# An antibody Fv against a bacterial PEGA domain-containing protein

The surface this Fv covers on its target, a bacterial PEGA domain-containing protein, is a patch of strands and adjoining loops where aromatic side chains sit among acidic and basic ones. Everything said here about structures and binding is computed rather than measured.

Target sequence: MEHVIVRFPESRIVFIDGAEGGITNRRLRVDEGTHTFKLADPKDYTPNWRRPTVTGTNPNKPMEVIFEKIQV

Starting Fv: VH: QVQLQQSGAELMKPGASVKISCKATGYTFSNADMEWVKQRPGHGLEWIGEIELSSGSAHYNEKFKGKATFTADKSSNTAYMQLSSLTSEDSAVYYCARTDWRDGIPMEYWGQGTSVTVSS VL: DIKMTQSPSSMYASLGERVTITCKASQDIGDDLNWFQQKPGKSPKTLIYRASTLFDGVPSRFSGSGSGQDYSLTISSLEYEDMGIYYCLQDYDYRYTFGSGTKLEIK

Backbone model:
Amino acid sequence: MEHVIVRFPESRIVFIDGAEGGITNRRLRVDEGTHTFKLADPKDYTPNWRRPTVTGTNPNKPMEVIFEKIQV
Amino acid sequence: QVQLQQSGAELMKPGASVKISCKATGYTFSNADMEWVKQRPGHGLEWIGEIELSSGSAHYNEKFKGKATFTADKSSNTAYMQLSSLTSEDSAVYYCARTDWRDGIPMEYWGQGTSVTVSS
Amino acid sequence: DIKMTQSPSSMYASLGERVTITCKASQDIGDDLNWFQQKPGKSPKTLIYRASTLFDGVPSRFSGSGSGQDYSLTISSLEYEDMGIYYCLQDYDYRYTFGSGTKLEIK
């Protein structure tokens, strides 16, 4: 069981592999392996999605998955 | 196997509207986006926009706002693009293409294209 | 929007030659670069995604390389069936943008 934080300047629903997986800026749990992350609408963020391989994490050292806010 | 079947060629007059369909068949019921792409000779491929098939949420290339409108019918697995106020600049082949973002492969499957010809 | 500058716009090559087509992004897009092939009269087909991963069923003579802003598609030994137009596409931003295309013809 791995740990991630999806970073974004505001609270946003996070989708992980097609399913609602949590909220930005909170610690989330995923299985070890490659996962696709994206945010709920509006499309005011970049990149379009993130596809990291998540391994070697723990609750005190989560992987950060970063989305930046853009002007759309 | 996902297959995308588009409606047939259209001969249109200036000022009219046309509606192109794109029917998905095969295995996939995943949350996916339907992309729409324009191709004119000498202009390559242009992304028009997309519609999320599960929610009907649409996002448009700024260049095509007011020109294109997307809808979808989940019960028939069919996406639609309407082009309004047609001019000769709209004469092109229009493609639908399906993106399942979970795989991280944009426009993984393409329709066969729909030719729209606007007479001058 | 992210601009994709593709070159050359067209080229002639002989059977068995090594062919390289390039694409440059106006900003860092990581590995979010894809290559498509469009044969005459057909719709585009995916060749390569994530800059360097071959799509299922694509011959191993095709390869992709690059990261950041500079990307290449290489055909190690040109075959007759490879004629067509090649496009790059960035999917870093949901507002997808294509390169202008490279028409590949065999002499």

Binder residues carry the prefix H: (heavy chain) or L: (light chain), and target residues have none. Numbering runs sequentially along each chain and follows no antibody scheme.

In the starting model, CDR-H3 lies across Phe15, Asp17, Gly18, Thr36, Lys38 and Trp49. CDR-H2 faces Asp41 and Lys43, CDR-L3 follows the loop from Lys43 to Trp49, and CDR-L1 and CDR-L2 meet Arg51. Each candidate makes one substitution in the reference, meaning the best design up to that point, and is compared with it.

## 1. L:p.Tyr94Met

Here is the call for L:p.Tyr94Met: predicted binding is sharply down. In CDR-L3, L:Tyr94 rests against Lys43, and with methionine the complex can no longer be modelled reliably. A flexible, nonpolar chain may be a poor replacement for a flat ring alongside lysine.

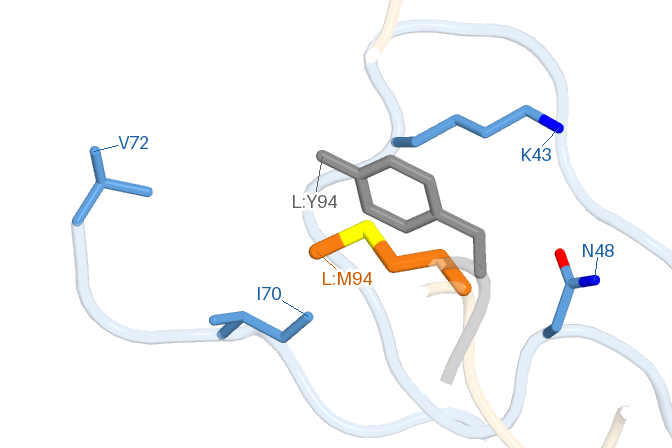
L:p.Tyr94Met near Lys43 and Asn48, with the old side chain in gray, the new one in orange and target residues in blue. In every panel, a dashed line is a polar contact in that particular model; only those that persist from model to model count as bonds in the text.

## 2. L:p.Tyr94Arg

Carrying L:p.Tyr94Arg, the Fv is probably a much weaker binder than the reference. No dependable binding arrangement emerges. Arginine removes the ring and would also put a positive charge beside Lys43, plausibly adding repulsion.

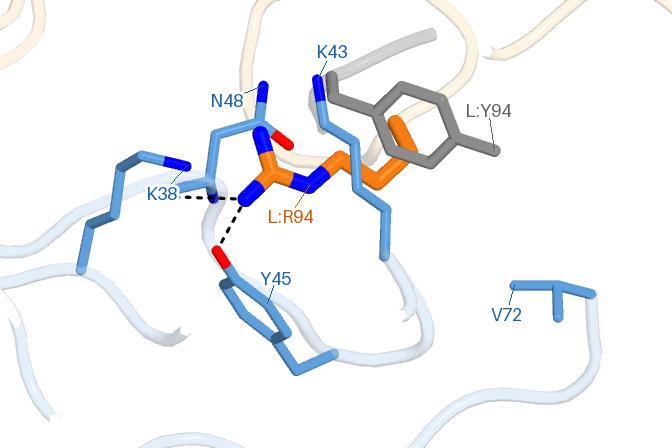
L:p.Tyr94Arg with Lys38, Lys43, Tyr45 and Asn48.

## 3. L:p.Tyr94Gln

The L:p.Tyr94Gln variant's predicted affinity decreases steeply, and its placement on the target is uncertain. Nonpolar, charged and neutral polar replacements have now fared alike, which suggests that the main cost is losing tyrosine's aromatic side chain next to Lys43.

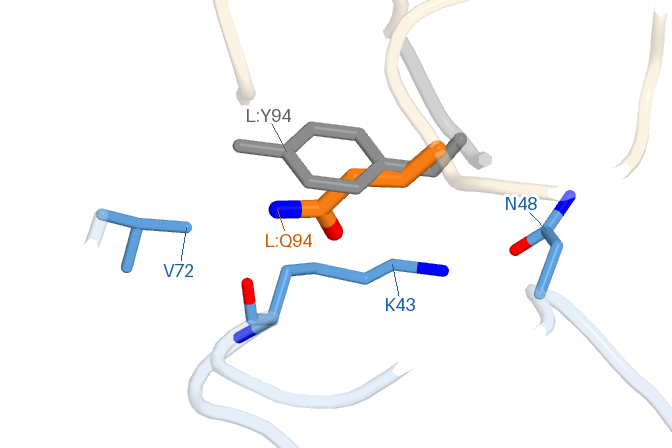
L:p.Tyr94Gln laid onto the earlier design's pose, with Lys43, Asn48 and Val72.

## 4. L:p.Tyr92Leu

Owing to L:p.Tyr92Leu, the modelled complex weakens greatly. L:Tyr92, also in CDR-L3, leans on Thr46 and Pro47 while its backbone hydrogen-bonds to the backbone of Asn48. The leucine variant yields no trustworthy structure. Aromatic rings stack well on proline, and a branched side chain may not reproduce that fit.

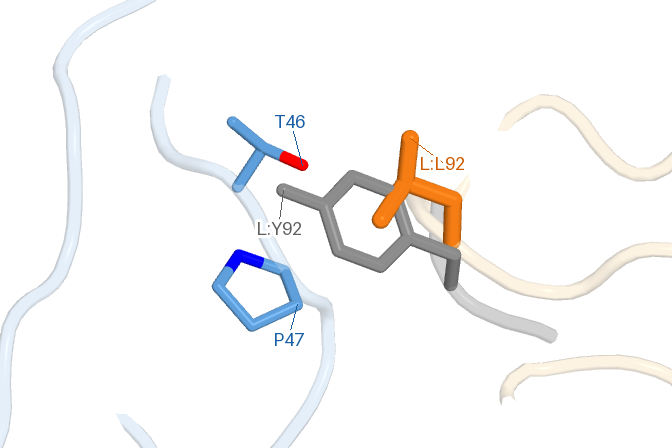
L:p.Tyr92Leu beside Thr46 and Pro47.

## 5. H:p.Pro106Leu

In this binder, H:p.Pro106Leu is expected to reduce binding severely. H:Pro106 in CDR-H3 sits against Trp49, whereas the leucine variant has no well-defined docking position. Proline is compact and restricts the backbone, so leucine could either crowd the tryptophan or loosen the loop.

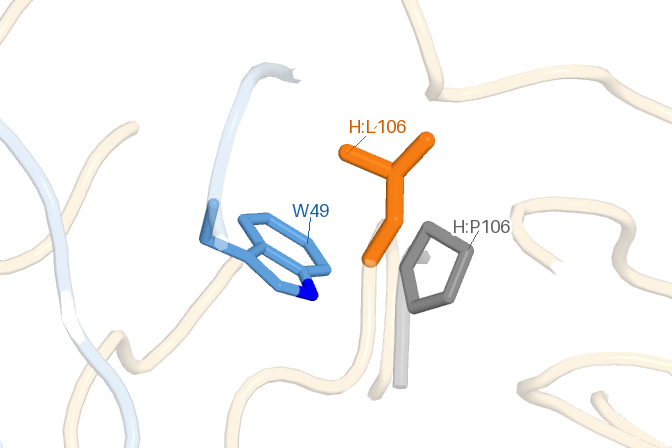
H:p.Pro106Leu beside Trp49.

## 6. L:p.Tyr92Glu

Incorporating L:p.Tyr92Glu will, by prediction, reduce affinity, though less drastically than leucine does. The contacts with Thr46 and Pro47 again give way to an unreliable model. Both results fit a preference for a ring here, but nothing in the contacts explains why glutamate costs less.

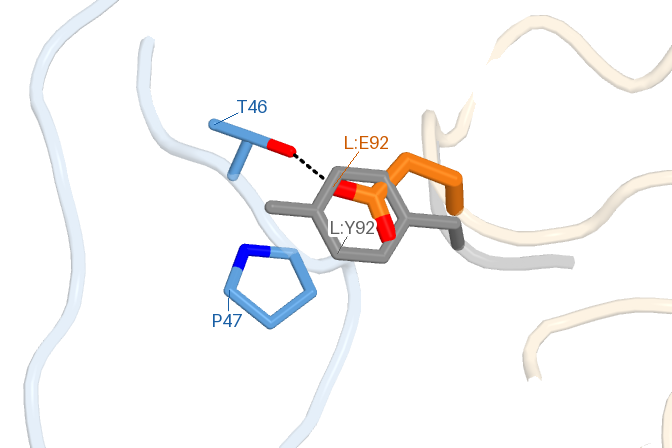
L:p.Tyr92Glu beside Thr46 and Pro47.

## 7. H:p.Gly104Phe

Here is the call for H:p.Gly104Phe: predicted binding is up. Glycine at this CDR-H3 position only grazes Trp49 and Arg51, while phenylalanine presses against Thr36, Lys38 and Trp49. Nearby, H:Trp101 gives up its contacts with Gly18, Thr36 and Trp49.

Adding a side chain where glycine has none probably fills space and steadies the loop enough to outweigh that loss. This candidate becomes the reference.

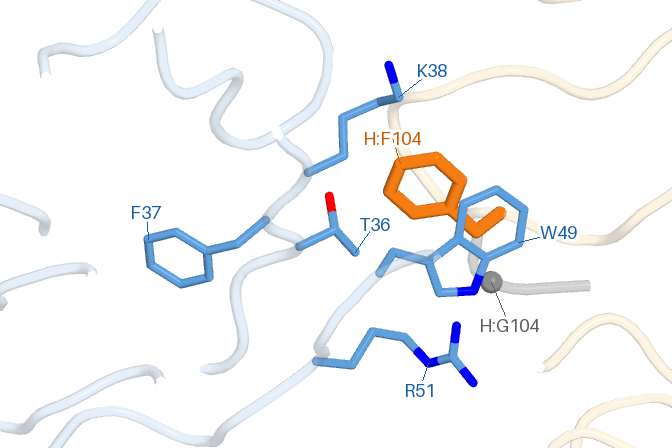
H:p.Gly104Phe with Thr36, Phe37, Lys38, Trp49 and Arg51.

## 8. H:p.Trp101Tyr

Carrying H:p.Trp101Tyr, the Fv is probably a far weaker binder than the reference. H:Trp101 in CDR-H3 still spans Phe15 and Lys38, and the tyrosine variant cannot be placed with confidence. Being aromatic is apparently not enough, since it may take the broader indole to cover both residues.

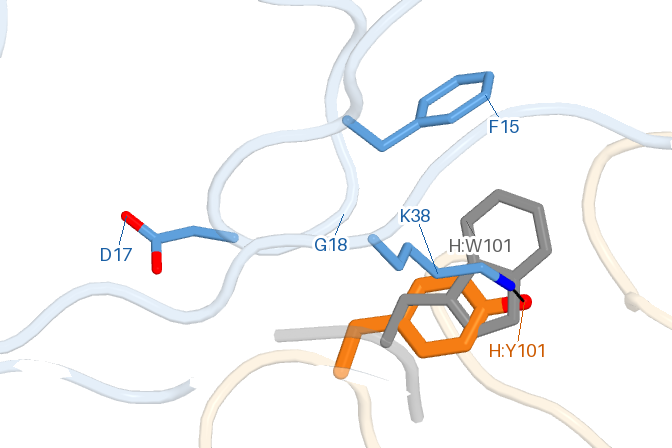
H:p.Trp101Tyr with Phe15, Asp17, Gly18 and Lys38.

## 9. H:p.Glu52Asn

The H:p.Glu52Asn variant's computed affinity increases. In the reference, H:Glu52 of CDR-H2 forms a salt bridge with Lys38 but also lies near the negative charge of Asp41. Asparagine gives up the bridge and hydrogen-bonds to Asp41, so turning a repulsion into an attraction is the likely benefit.

The surroundings adjust too. H:Asp33 gains a salt bridge with Lys43, and H:Asn31 meets Phe15. H:Ser57 and H:His59 stop hydrogen-bonding to Asp41 but lie against it. This candidate, which retains H:Phe104, becomes the reference.

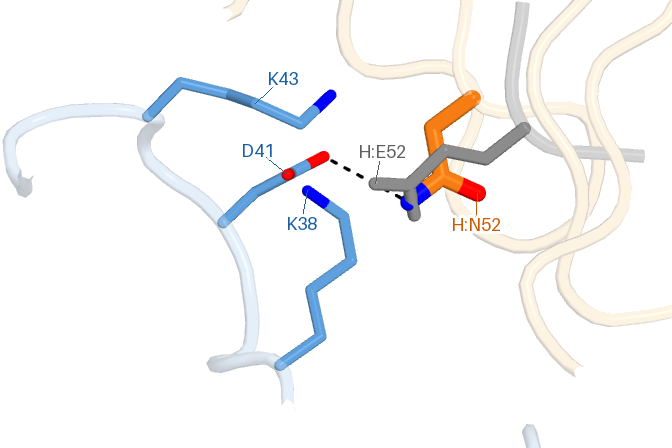
H:p.Glu52Asn with Lys38, Asp41 and Lys43.

## 10. H:p.His59Tyr

With H:p.His59Tyr, the modelled complex stays about as stable as before. Both side chains at this CDR-H2 position contact Asp41 and Lys43. Histidine hydrogen-bonds to the Lys43 backbone, whereas tyrosine bonds to Asp41, as H:Ser57 now does again. The exchange looks even, and the reference keeps histidine.

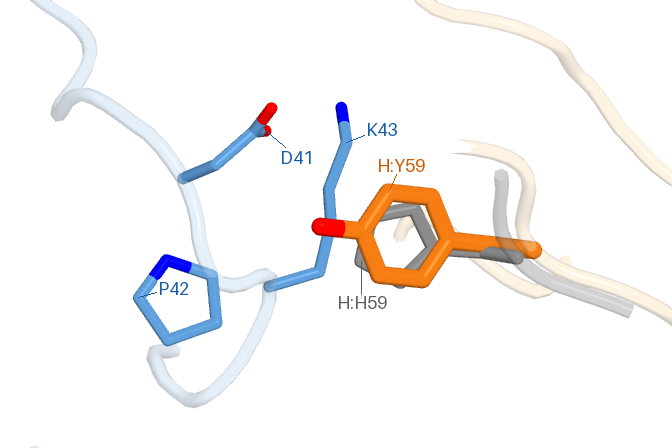
H:p.His59Tyr with Asp41, Pro42 and Lys43.

## 11. H:p.Asn31Asp

In this binder, H:p.Asn31Asp is predicted to reduce binding greatly. H:Asn31 of CDR-H1 rests on Phe15 and hydrogen-bonds to the Gly18 backbone, while aspartate merely brushes Gly18. H:Ser57 and H:His59 also lose their hold on Asp41, and H:His59 its bond to the Lys43 backbone.

Aspartate has nearly the same shape as asparagine, but its carboxylate cannot donate a hydrogen bond and is costly to bury against a ring. Either could account for the drop.

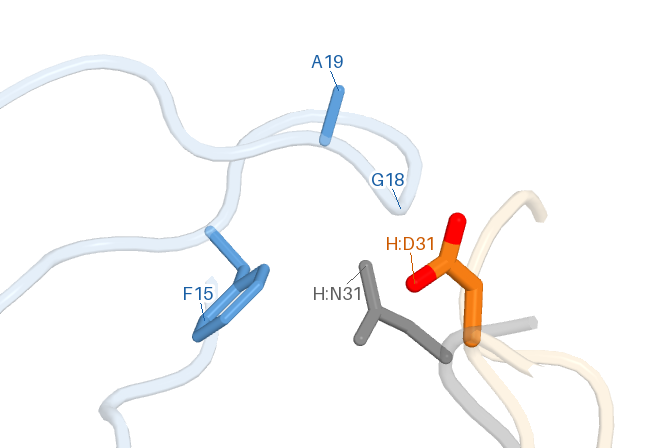
H:p.Asn31Asp with Phe15, Gly18 and Ala19.

## 12. H:p.Asp103Arg

Incorporating H:p.Asp103Arg is expected to reduce affinity. H:Asp103 in CDR-H3 makes only glancing contact with Thr36 and Arg51, and arginine keeps just the touch on Thr36. Elsewhere, H:Ser57 slips off Asp41 and H:His59 loses its bond to the Lys43 backbone. Reversing the charge near Arg51 may be unfavorable, but such faint contacts do not settle the cause.

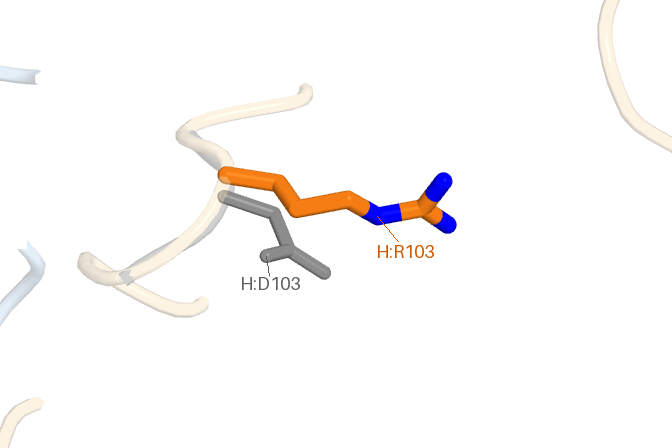
H:p.Asp103Arg, with no target residue close enough to be drawn.

## 13. H:p.Asp33Ala

Here is the call for H:p.Asp33Ala: predicted binding is far down. Alanine removes the carboxylate with which this CDR-H1 position pairs with Lys43, and no convincing complex results. That salt bridge appeared only with H:p.Glu52Asn, yet it now seems to be an important anchor.

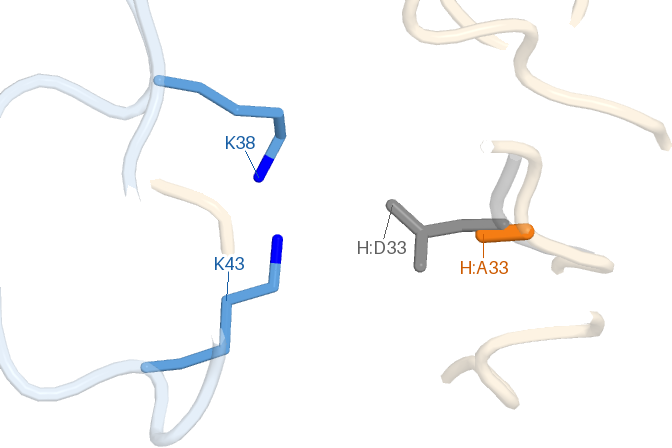
H:p.Asp33Ala with Lys38 and Lys43.

## 14. H:p.Phe104Ala

Carrying H:p.Phe104Ala, the Fv is probably a stronger binder than the reference. Phenylalanine by now touches Lys38, Asn48 and Trp49. Alanine touches only Trp49, and H:Trp101 regains its own contact with that residue.

Read alongside candidate 7, this suggests that a side chain helps at H:104 but bulk is unnecessary. A methyl group can reach Trp49 and restrain the backbone while leaving room for H:Trp101. This candidate, which retains H:Asn52, becomes the reference.

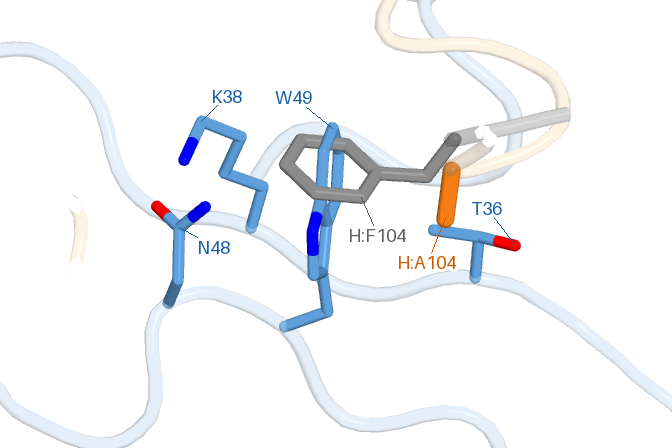
H:p.Phe104Ala with Thr36, Lys38, Asn48 and Trp49.

## 15. H:p.Ser55Thr

The H:p.Ser55Thr variant's predicted affinity is essentially maintained. Serine and threonine both just skim Asp41 from CDR-H2, so the extra methyl group seems to find little to engage. The reference keeps serine.

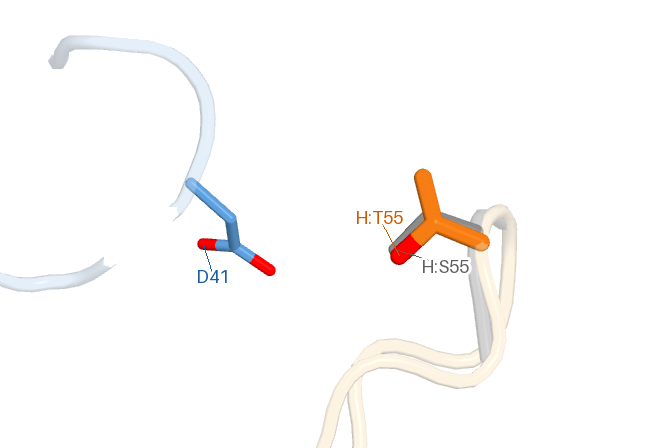
H:p.Ser55Thr beside Asp41.

## 16. H:p.Arg102Lys

With H:p.Arg102Lys, the computed complex holds about as well as before. Either basic residue at this CDR-H3 position lies against Asp17 and hydrogen-bonds through its backbone to Thr36, so the guanidinium group appears dispensable. H:His59 loses its Asp41 contact and its bond to the Lys43 backbone at no evident cost. Arginine stays.

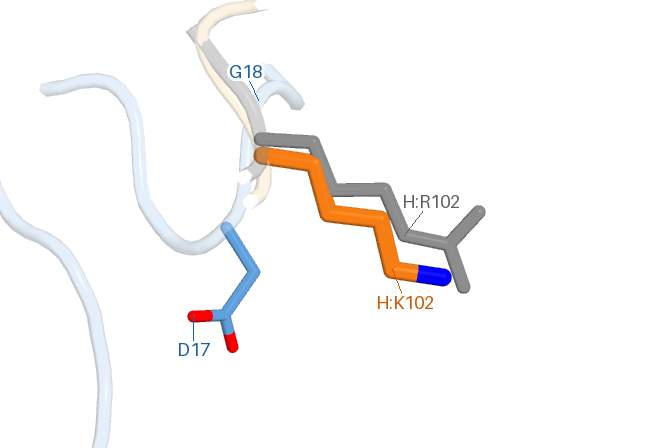
H:p.Arg102Lys with Asp17 and Gly18.

## 17. L:p.Gly30Glu

In this binder, L:p.Gly30Glu is not expected to alter binding appreciably. Glycine in CDR-L1 has no lasting contact with the target, while glutamate forms a salt bridge with the target's Arg50. Meanwhile, H:Ser57 and H:His59 leave Asp41, and H:His59 loses its bond to the Lys43 backbone. Those losses may offset the gain, or a bridge at the wet edge of the interface may be worth little. Glycine stays.

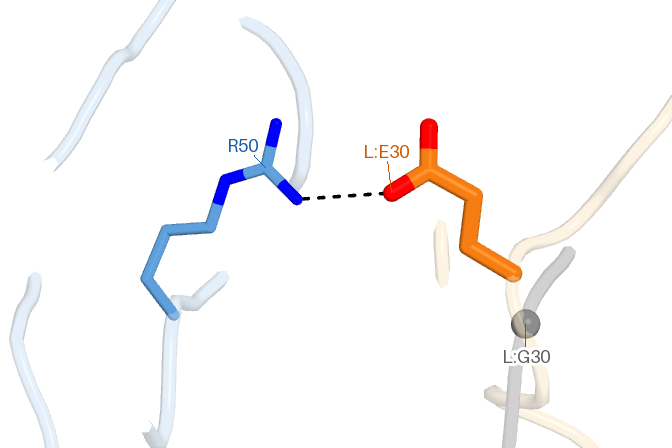
L:p.Gly30Glu beside the target's Arg50.

## 18. H:p.His59Tyr

Incorporating H:p.His59Tyr, now alongside H:Ala104, will by prediction leave affinity about the same. Tyrosine again keeps contact with Asp41 and Lys43 and trades the bond to the Lys43 backbone for one to Asp41. H:Ser55 and H:Ser57 also hydrogen-bond to Asp41. Extra bonds to an already engaged carboxylate apparently add little, and histidine stays.

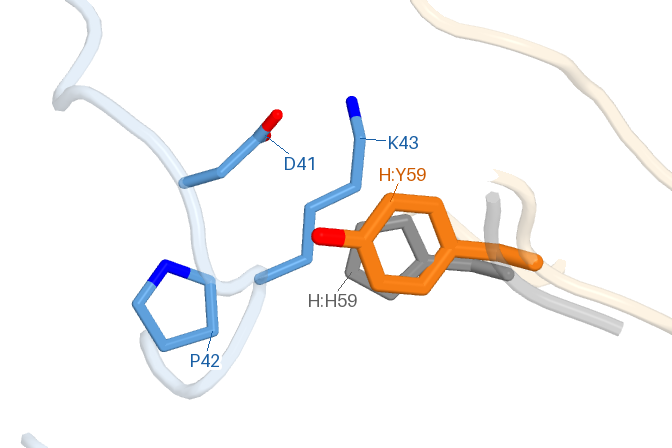
H:p.His59Tyr with Asp41, Pro42 and Lys43.

## The resulting design

The best design overall is candidate 14, which differs from the start by H:p.Glu52Asn and H:p.Gly104Ala. It is predicted to bind far better than the starting Fv, and its interface is modelled with confidence.

Final Fv: VH: QVQLQQSGAELMKPGASVKISCKATGYTFSNADMEWVKQRPGHGLEWIGEINLSSGSAHYNEKFKGKATFTADKSSNTAYMQLSSLTSEDSAVYYCARTDWRDAIPMEYWGQGTSVTVSS VL: DIKMTQSPSSMYASLGERVTITCKASQDIGDDLNWFQQKPGKSPKTLIYRASTLFDGVPSRFSGSGSGQDYSLTISSLEYEDMGIYYCLQDYDYRYTFGSGTKLEIK

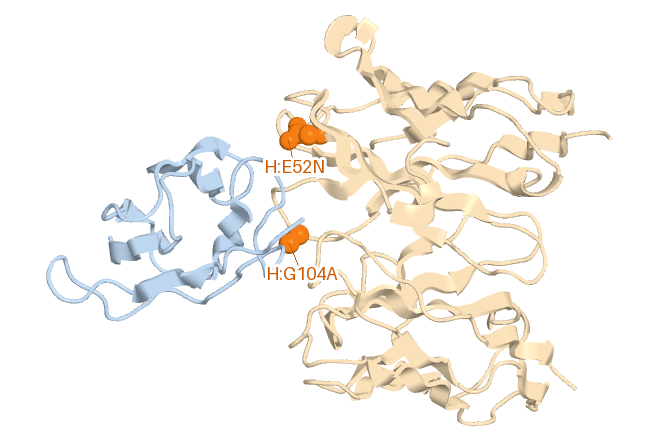
The whole final complex, with the target in pale blue, the binder in pale orange and the side chains that differ from the start as orange spheres.

## What this target wants from a binder

Around Lys43, the predictions favor acidic partners and an aromatic neighbor: H:Asp33 and H:Glu50 (the latter never varied) form salt bridges, and L:Tyr94 lies alongside. Nearby Asp41 is better served by a neutral hydrogen-bond donor such as H:Asn52 than by another acid.

On the strands, they favor the broad ring of H:Trp101 across Phe15 and Lys38, with the amide of H:Asn31 meeting Phe15 and the Gly18 backbone. Near Trp49, which H:Trp101 also reaches, they favor alanine at H:104 and proline at H:106. Along the adjoining loop, they favor L:Tyr92 against Pro47, with its backbone bonded to Asn48.

The substitutions tried at H:55, H:59, H:102 and L:30 make little predicted difference, even when they add a polar contact. The predictions argue against removing the rings at L:92 and L:94, shrinking H:Trp101, putting leucine at H:106, stripping the charge from H:Asp33, and placing an acid at H:31 or H:52 or arginine at H:103.